Designing a minibinder against a Nocardia SMI1/KNR4 family protein

The starting design was a 71-residue minibinder that laid its sixth strand along a strand of the target, a Nocardia SMI1/KNR4 family protein. All structures and outcomes described here come from computation, and none from experiment.

Target: MSRESADARQDELFRLIWDAMVEAAPPDWLRLDLMYMSVGDATELTLWGAWHEPELRSLDVPEPVELALQELRSTMYKPGEGTWFAARFYLTAPRQEFVIFDFDNDPAFENPIDPSEWRRDIALYPRDPQFVQKWLRELLT

Starting binder: QEVKENLVMLLTGDTLYIFQQDKDDPKLYDLVDEVPLENAKLLEKKGMRLTYEVVDKDGNRYIAVAVLPFQ

Binder Arg61, Ile63, Val65 and Val67 formed backbone hydrogen bonds with target Phe103, Phe101, Val99 and Glu97, respectively. Binder Met9, Leu11 and Leu16 covered target Phe98 and Ile100, while binder Lys46 and Arg49 formed salt bridges with target Asp11. The binder's N-terminal loop ran past target Arg88 and Asn105. Each variant was made from, and compared with, the best design so far, called the parent.

1. The first variant had lysine in place of binder Glu5, which formed a salt bridge with target Arg88 but lay near Asp33, and phenylalanine in place of Leu28, which had no lasting target contact. Predicted binding was unchanged, and neither was kept. Lys5 only grazed target Asn105, Asp106 and Ala108, and Phe28 stayed off the interface. Losing an attraction and a repulsion together may have balanced out.

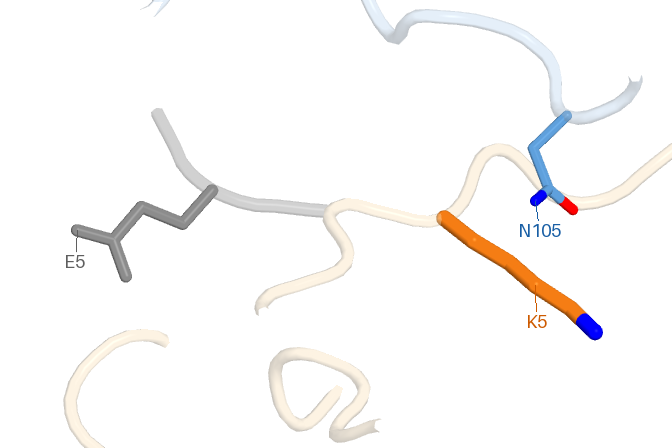
Lysine in place of Glu5 near target Asn105, with the old binder overlaid on the new pose, the old side chain gray, the new one orange and target residues blue. Here and below, any dashes link polar atoms that lie close in one sampled model; the text counts only contacts that most of the models share.

2. Proline went in place of binder Leu7, which touched target Asn105 and hydrogen-bonded to Arg88 through its backbone. This left predicted binding unchanged, and the parent stood. Pro7 still met Asn105, and a new contact between binder Asn6 and target Met35 perhaps offset the lost hydrogen bond.

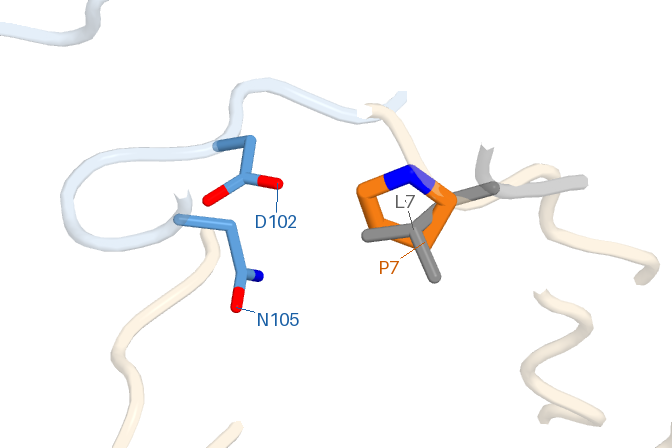
Proline in place of Leu7, with target Asp102 and Asn105.

3. Proline was put in place of binder Ala64, a sixth-strand residue that brushed target Phe98, Val99 and Ile100. Predicted binding was reduced, and the substitution was dropped. The binder sat differently, with Pro64 away from the target. Proline lacks an amide hydrogen and restricts the backbone, so it probably distorted the pairing strand.

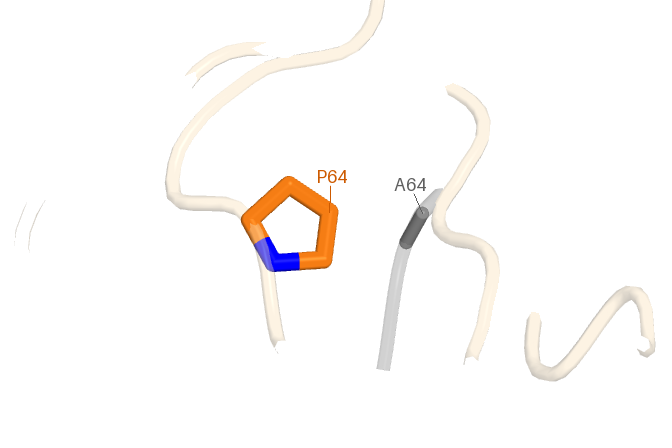
Proline in place of Ala64, with the old binder overlaid on the new pose and no target residue near enough to draw.

4. This variant had isoleucine in place of binder Glu44, which lay near the similarly charged target Asp7, and lysine in place of Glu53, which grazed target Lys78. The pair reduced predicted binding and was discarded. Neither new residue held a target contact. Removing the repulsion at Asp7 was evidently not enough, and the contacts did not explain the decline.

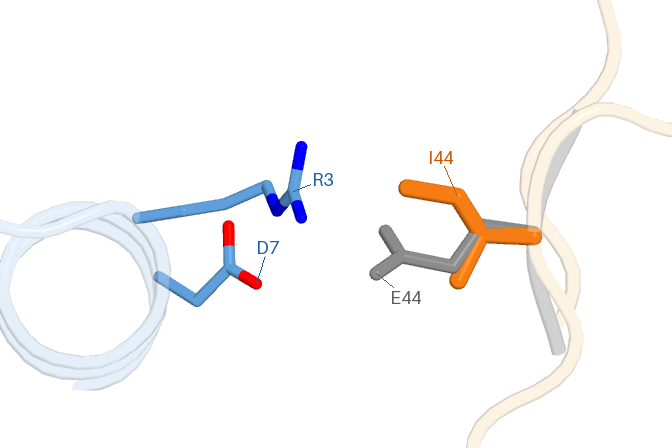
Isoleucine in place of Glu44, with target Arg3 and Asp7.

5. Proline in place of binder Leu7, the residue against target Arg88 and Asn105, was combined with lysine in place of Glu44, the neighbor of target Asp7. Predicted binding was improved, and both entered the parent. Lys44 formed a salt bridge with Asp7, and Pro7 touched Asn105. Binder Val3 also reached target Trp135, and binder Lys4 met target Asn105 and the Asp106 backbone. Since proline alone had been neutral, turning repulsion into attraction at position 44 was the likelier cause.

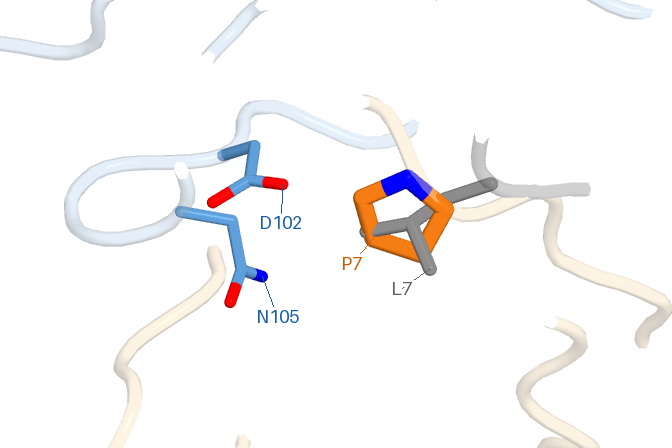
Proline in place of Leu7, with target Asp102 and Asn105.

6. Lysine went in place of binder Glu5, now near target Asp106, and phenylalanine in place of Leu16, which rested against target Phe98 and Ile100. Together they improved predicted binding and were carried forward. Lys5 touched target Ala108 and Phe16 met Phe98, although binder Val3 and Lys4 lost their recent contacts. Relief of charge repulsion or aromatic packing could have been responsible; neither substitution was tried alone.

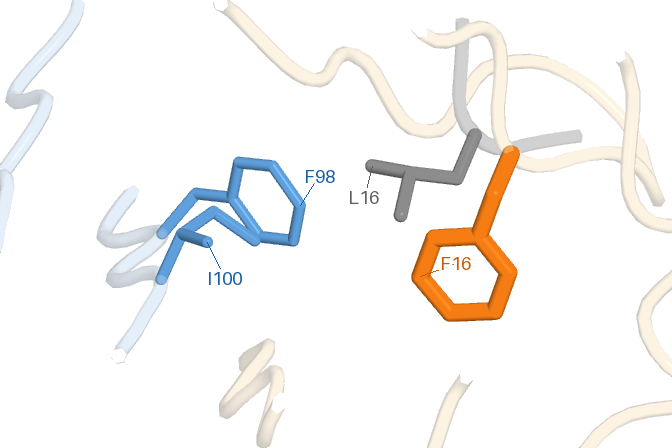
Phenylalanine in place of Leu16, with target Phe98 and Ile100.

7. The next variant had phenylalanine in place of binder Leu11, which touched target Phe98, and glycine in place of Arg61. That arginine formed salt bridges with target Glu81 and Asp104 and lay against Phe103 and Phe131, though close to the positive Arg127. Predicted binding was greatly reduced, and both were rejected. The binder shifted, neither new residue held the target, and binder Lys5 and Phe16 lost their contacts. Removing the arginine was a plausible cause, but Phe11 may have contributed.

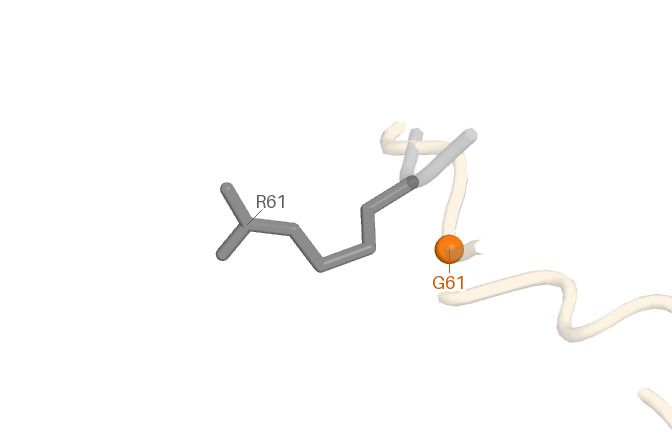
Glycine in place of Arg61, with the old binder overlaid on the new pose and no target residue near enough to draw.

8. Aspartate was tried in place of binder Pro7, which lay against target Asn105. With predicted binding unchanged, proline stayed. Asp7 of the binder gained a salt bridge to target Arg88 and a hydrogen bond to Tyr90. The cost of stripping water from the charge may have cancelled these gains, as may a new repulsion between binder Arg49 and target Arg15.

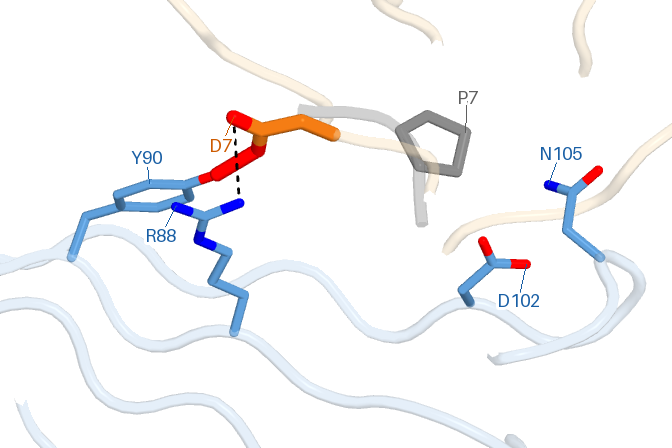
Aspartate in place of Pro7, with target Arg88, Tyr90, Asp102 and Asn105.

9. Methionine alone went in place of binder Arg61, the partner of target Glu81, Phe103, Asp104 and Phe131. Predicted binding was sharply reduced, so the parent was retained. The binder adopted another orientation, leaving Met61 without a stable contact. A long but uncharged side chain apparently could not anchor this acidic site.

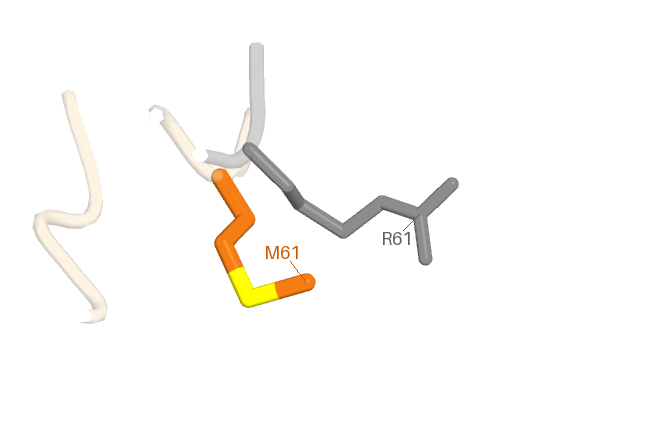
Methionine in place of Arg61, with the old binder overlaid on the new pose and no target residue near enough to draw.

10. Threonine was put in place of binder Val67, whose backbone in this parent hydrogen-bonded to target Gln96. The substitution improved predicted binding and gave a new parent. Thr67 kept that bond and restored backbone pairing with target Glu97. Binder Val3 and Lys4 regained target Trp135, Asn105 and Asp106, while binder Lys5 left Ala108. Threonine is branched like valine but polar, which may suit this end of the strand, although its hydrogen bonds to the target ran through the backbone.

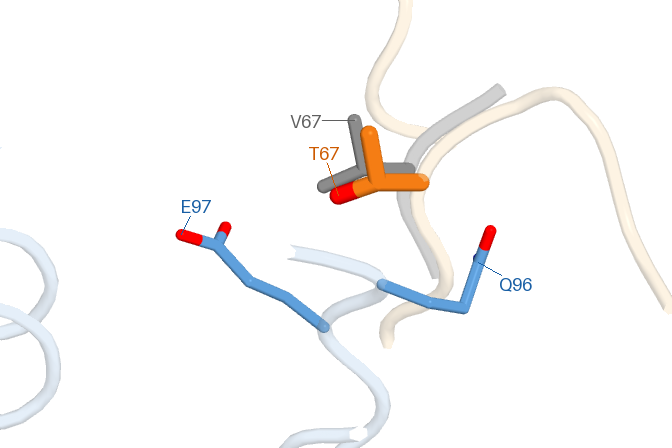
Threonine in place of Val67, with target Gln96 and Glu97.

11. Histidine went in place of binder Lys4, which met target Asn105 and the Asp106 backbone, and isoleucine in place of Gly59, which brushed target Asp104 and Gln133. Predicted binding was reduced, and neither was adopted. Ile59 made a backbone hydrogen bond to Gln133, but His4 had no lasting contact. Loosening the loop or losing glycine's flexibility could each have mattered.

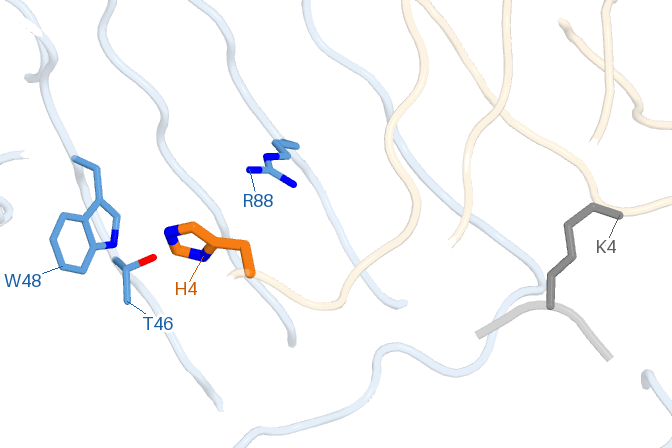
Histidine in place of Lys4, with the old binder overlaid on the new pose and target Thr46, Trp48 and Arg88 drawn.

12. This variant had leucine in place of binder Lys44, by now only grazing target Asp7 and Gln10, and valine in place of Thr67, which bonded to target Gln96 and Glu97. The result was greatly reduced predicted binding, and the parent stood. The binder moved, putting Val67 against target Trp48 and Leu56 and leaving Leu44 unengaged. Both substitutions removed polar groups, which may have favored the other placement, but their effects could not be separated.

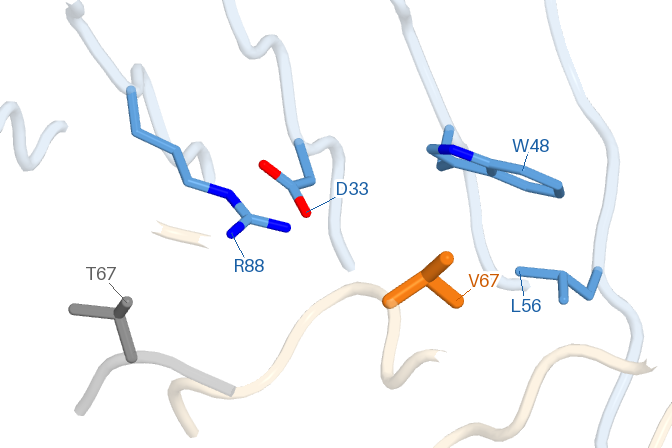
Valine in place of Thr67, with the old binder overlaid on the new pose and target Asp33, Trp48, Leu56 and Arg88 drawn.

13. Tyrosine was tried in place of binder Asn6, which paired with the backbone of target Asp106 and touched Pro107. It reduced predicted binding and was dropped. Tyr6 lay against target Ala108 instead, and binder Val3 and Lys4 lost their hold on target Trp135, Asn105 and Asp106. The bulky ring probably displaced the loop, and new contacts, including one from binder Gln21 to target Arg88, did not compensate.

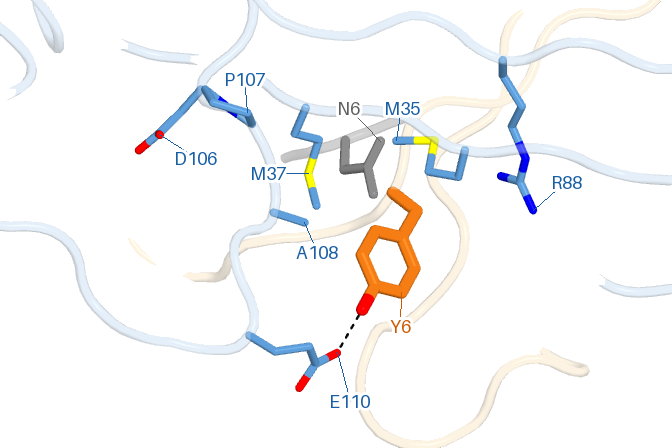
Tyrosine in place of Asn6, with target residues including Arg88, Asp106, Pro107 and Ala108.

14. Leucine went in place of binder Arg61, which bridged target Glu81 and Asp104 beside Phe103 and Phe131. Predicted binding was heavily reduced, and arginine stayed. Leu61 preserved the backbone bonds to Phe103 and Asp104 and still touched Phe103, but the salt bridges and Phe131 contact vanished, and the binder's N-terminal loop rearranged. This suggested that backbone pairing could not make up for the missing charged group.

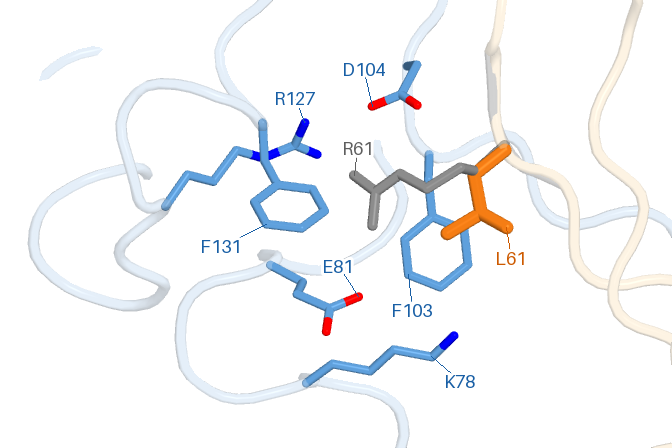
Leucine in place of Arg61, with target Lys78, Glu81, Phe103, Asp104, Arg127 and Phe131.

15. Phenylalanine was put in place of binder Lys5, which rested against target Asp106. Predicted binding was reduced, so lysine was kept. Phe5 settled among target Arg31, Asp33, Trp48, Ala50 and Leu56, while binder Val3 and Lys4 lost their contacts. The ring seemingly drew the loop toward another patch, at the cost of its existing hold.

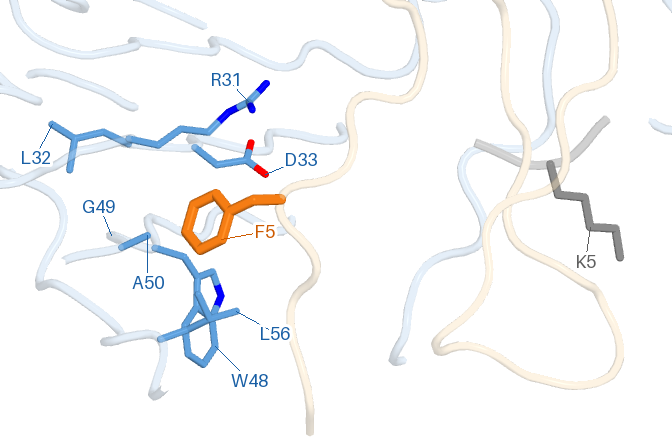
Phenylalanine in place of Lys5, with the old binder overlaid on the new pose and target residues including Arg31, Asp33, Trp48, Ala50 and Leu56.

16. Lysine went in place of binder Arg61, the residue engaging target Glu81, Phe103, Asp104 and Phe131. Predicted binding was reduced, though less than with methionine or leucine, and the parent remained. Lys61 kept the Glu81 salt bridge and the backbone bonds to Phe103 and Asp104, but lost the Asp104 salt bridge, the hydrogen bond to the Glu81 backbone and the Phe131 contact. Charge apparently did part of the job, with arginine's broad, flat guanidinium group needed for the rest.

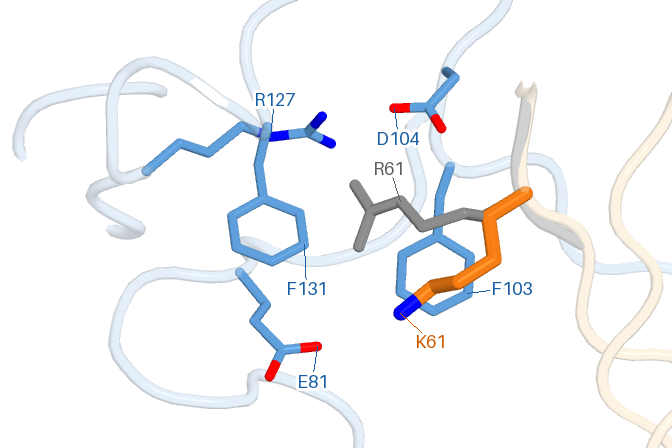
Lysine in place of Arg61, with target Glu81, Phe103, Asp104, Arg127 and Phe131.

The best design overall was variant 10, which differed from the start by Lys5, Pro7, Phe16, Lys44 and Thr67. Its predicted binding was greatly improved, and its interface was modelled with confidence.

Final binder: QEVKKNPVMLLTGDTFYIFQQDKDDPKLYDLVDEVPLENAKLLKKKGMRLTYEVVDKDGNRYIAVATLPFQ

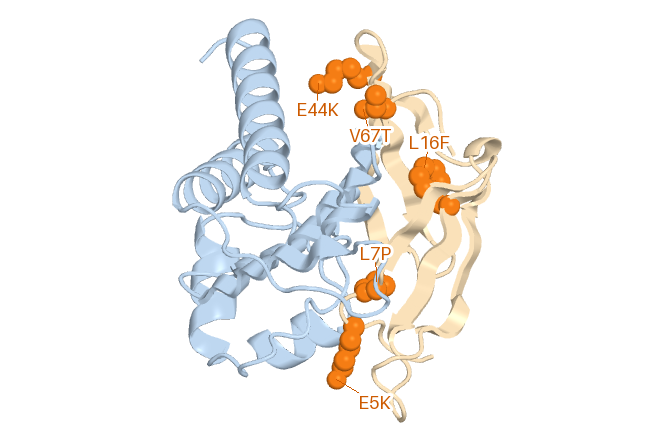
The whole final complex, with the target pale blue, the binder pale orange and the side chains that differ from the start shown as orange spheres.

For this target, the predictions favor a binder strand spanning positions 61 to 67 that pairs with target residues 97 to 103, with arginine at 61 to engage target Glu81 and Asp104 and threonine over valine at 67. The best design covered target Phe98, Ile100, Phe101 and Phe103 with hydrophobic binder residues, including Met9, Leu11, Phe16, Tyr62 and Ile63, although most were never varied alone. Positive side chains at binder positions 44, 46 and 49 appear to suit target Asp7 and Asp11. Binder position 7 tolerated leucine, proline or aspartate. The predictions argue against replacing binder Arg61, putting proline within the pairing strand, or adding aromatic rings at binder positions 5 and 6, where the loop fared better lying along target Asn105 to Pro107.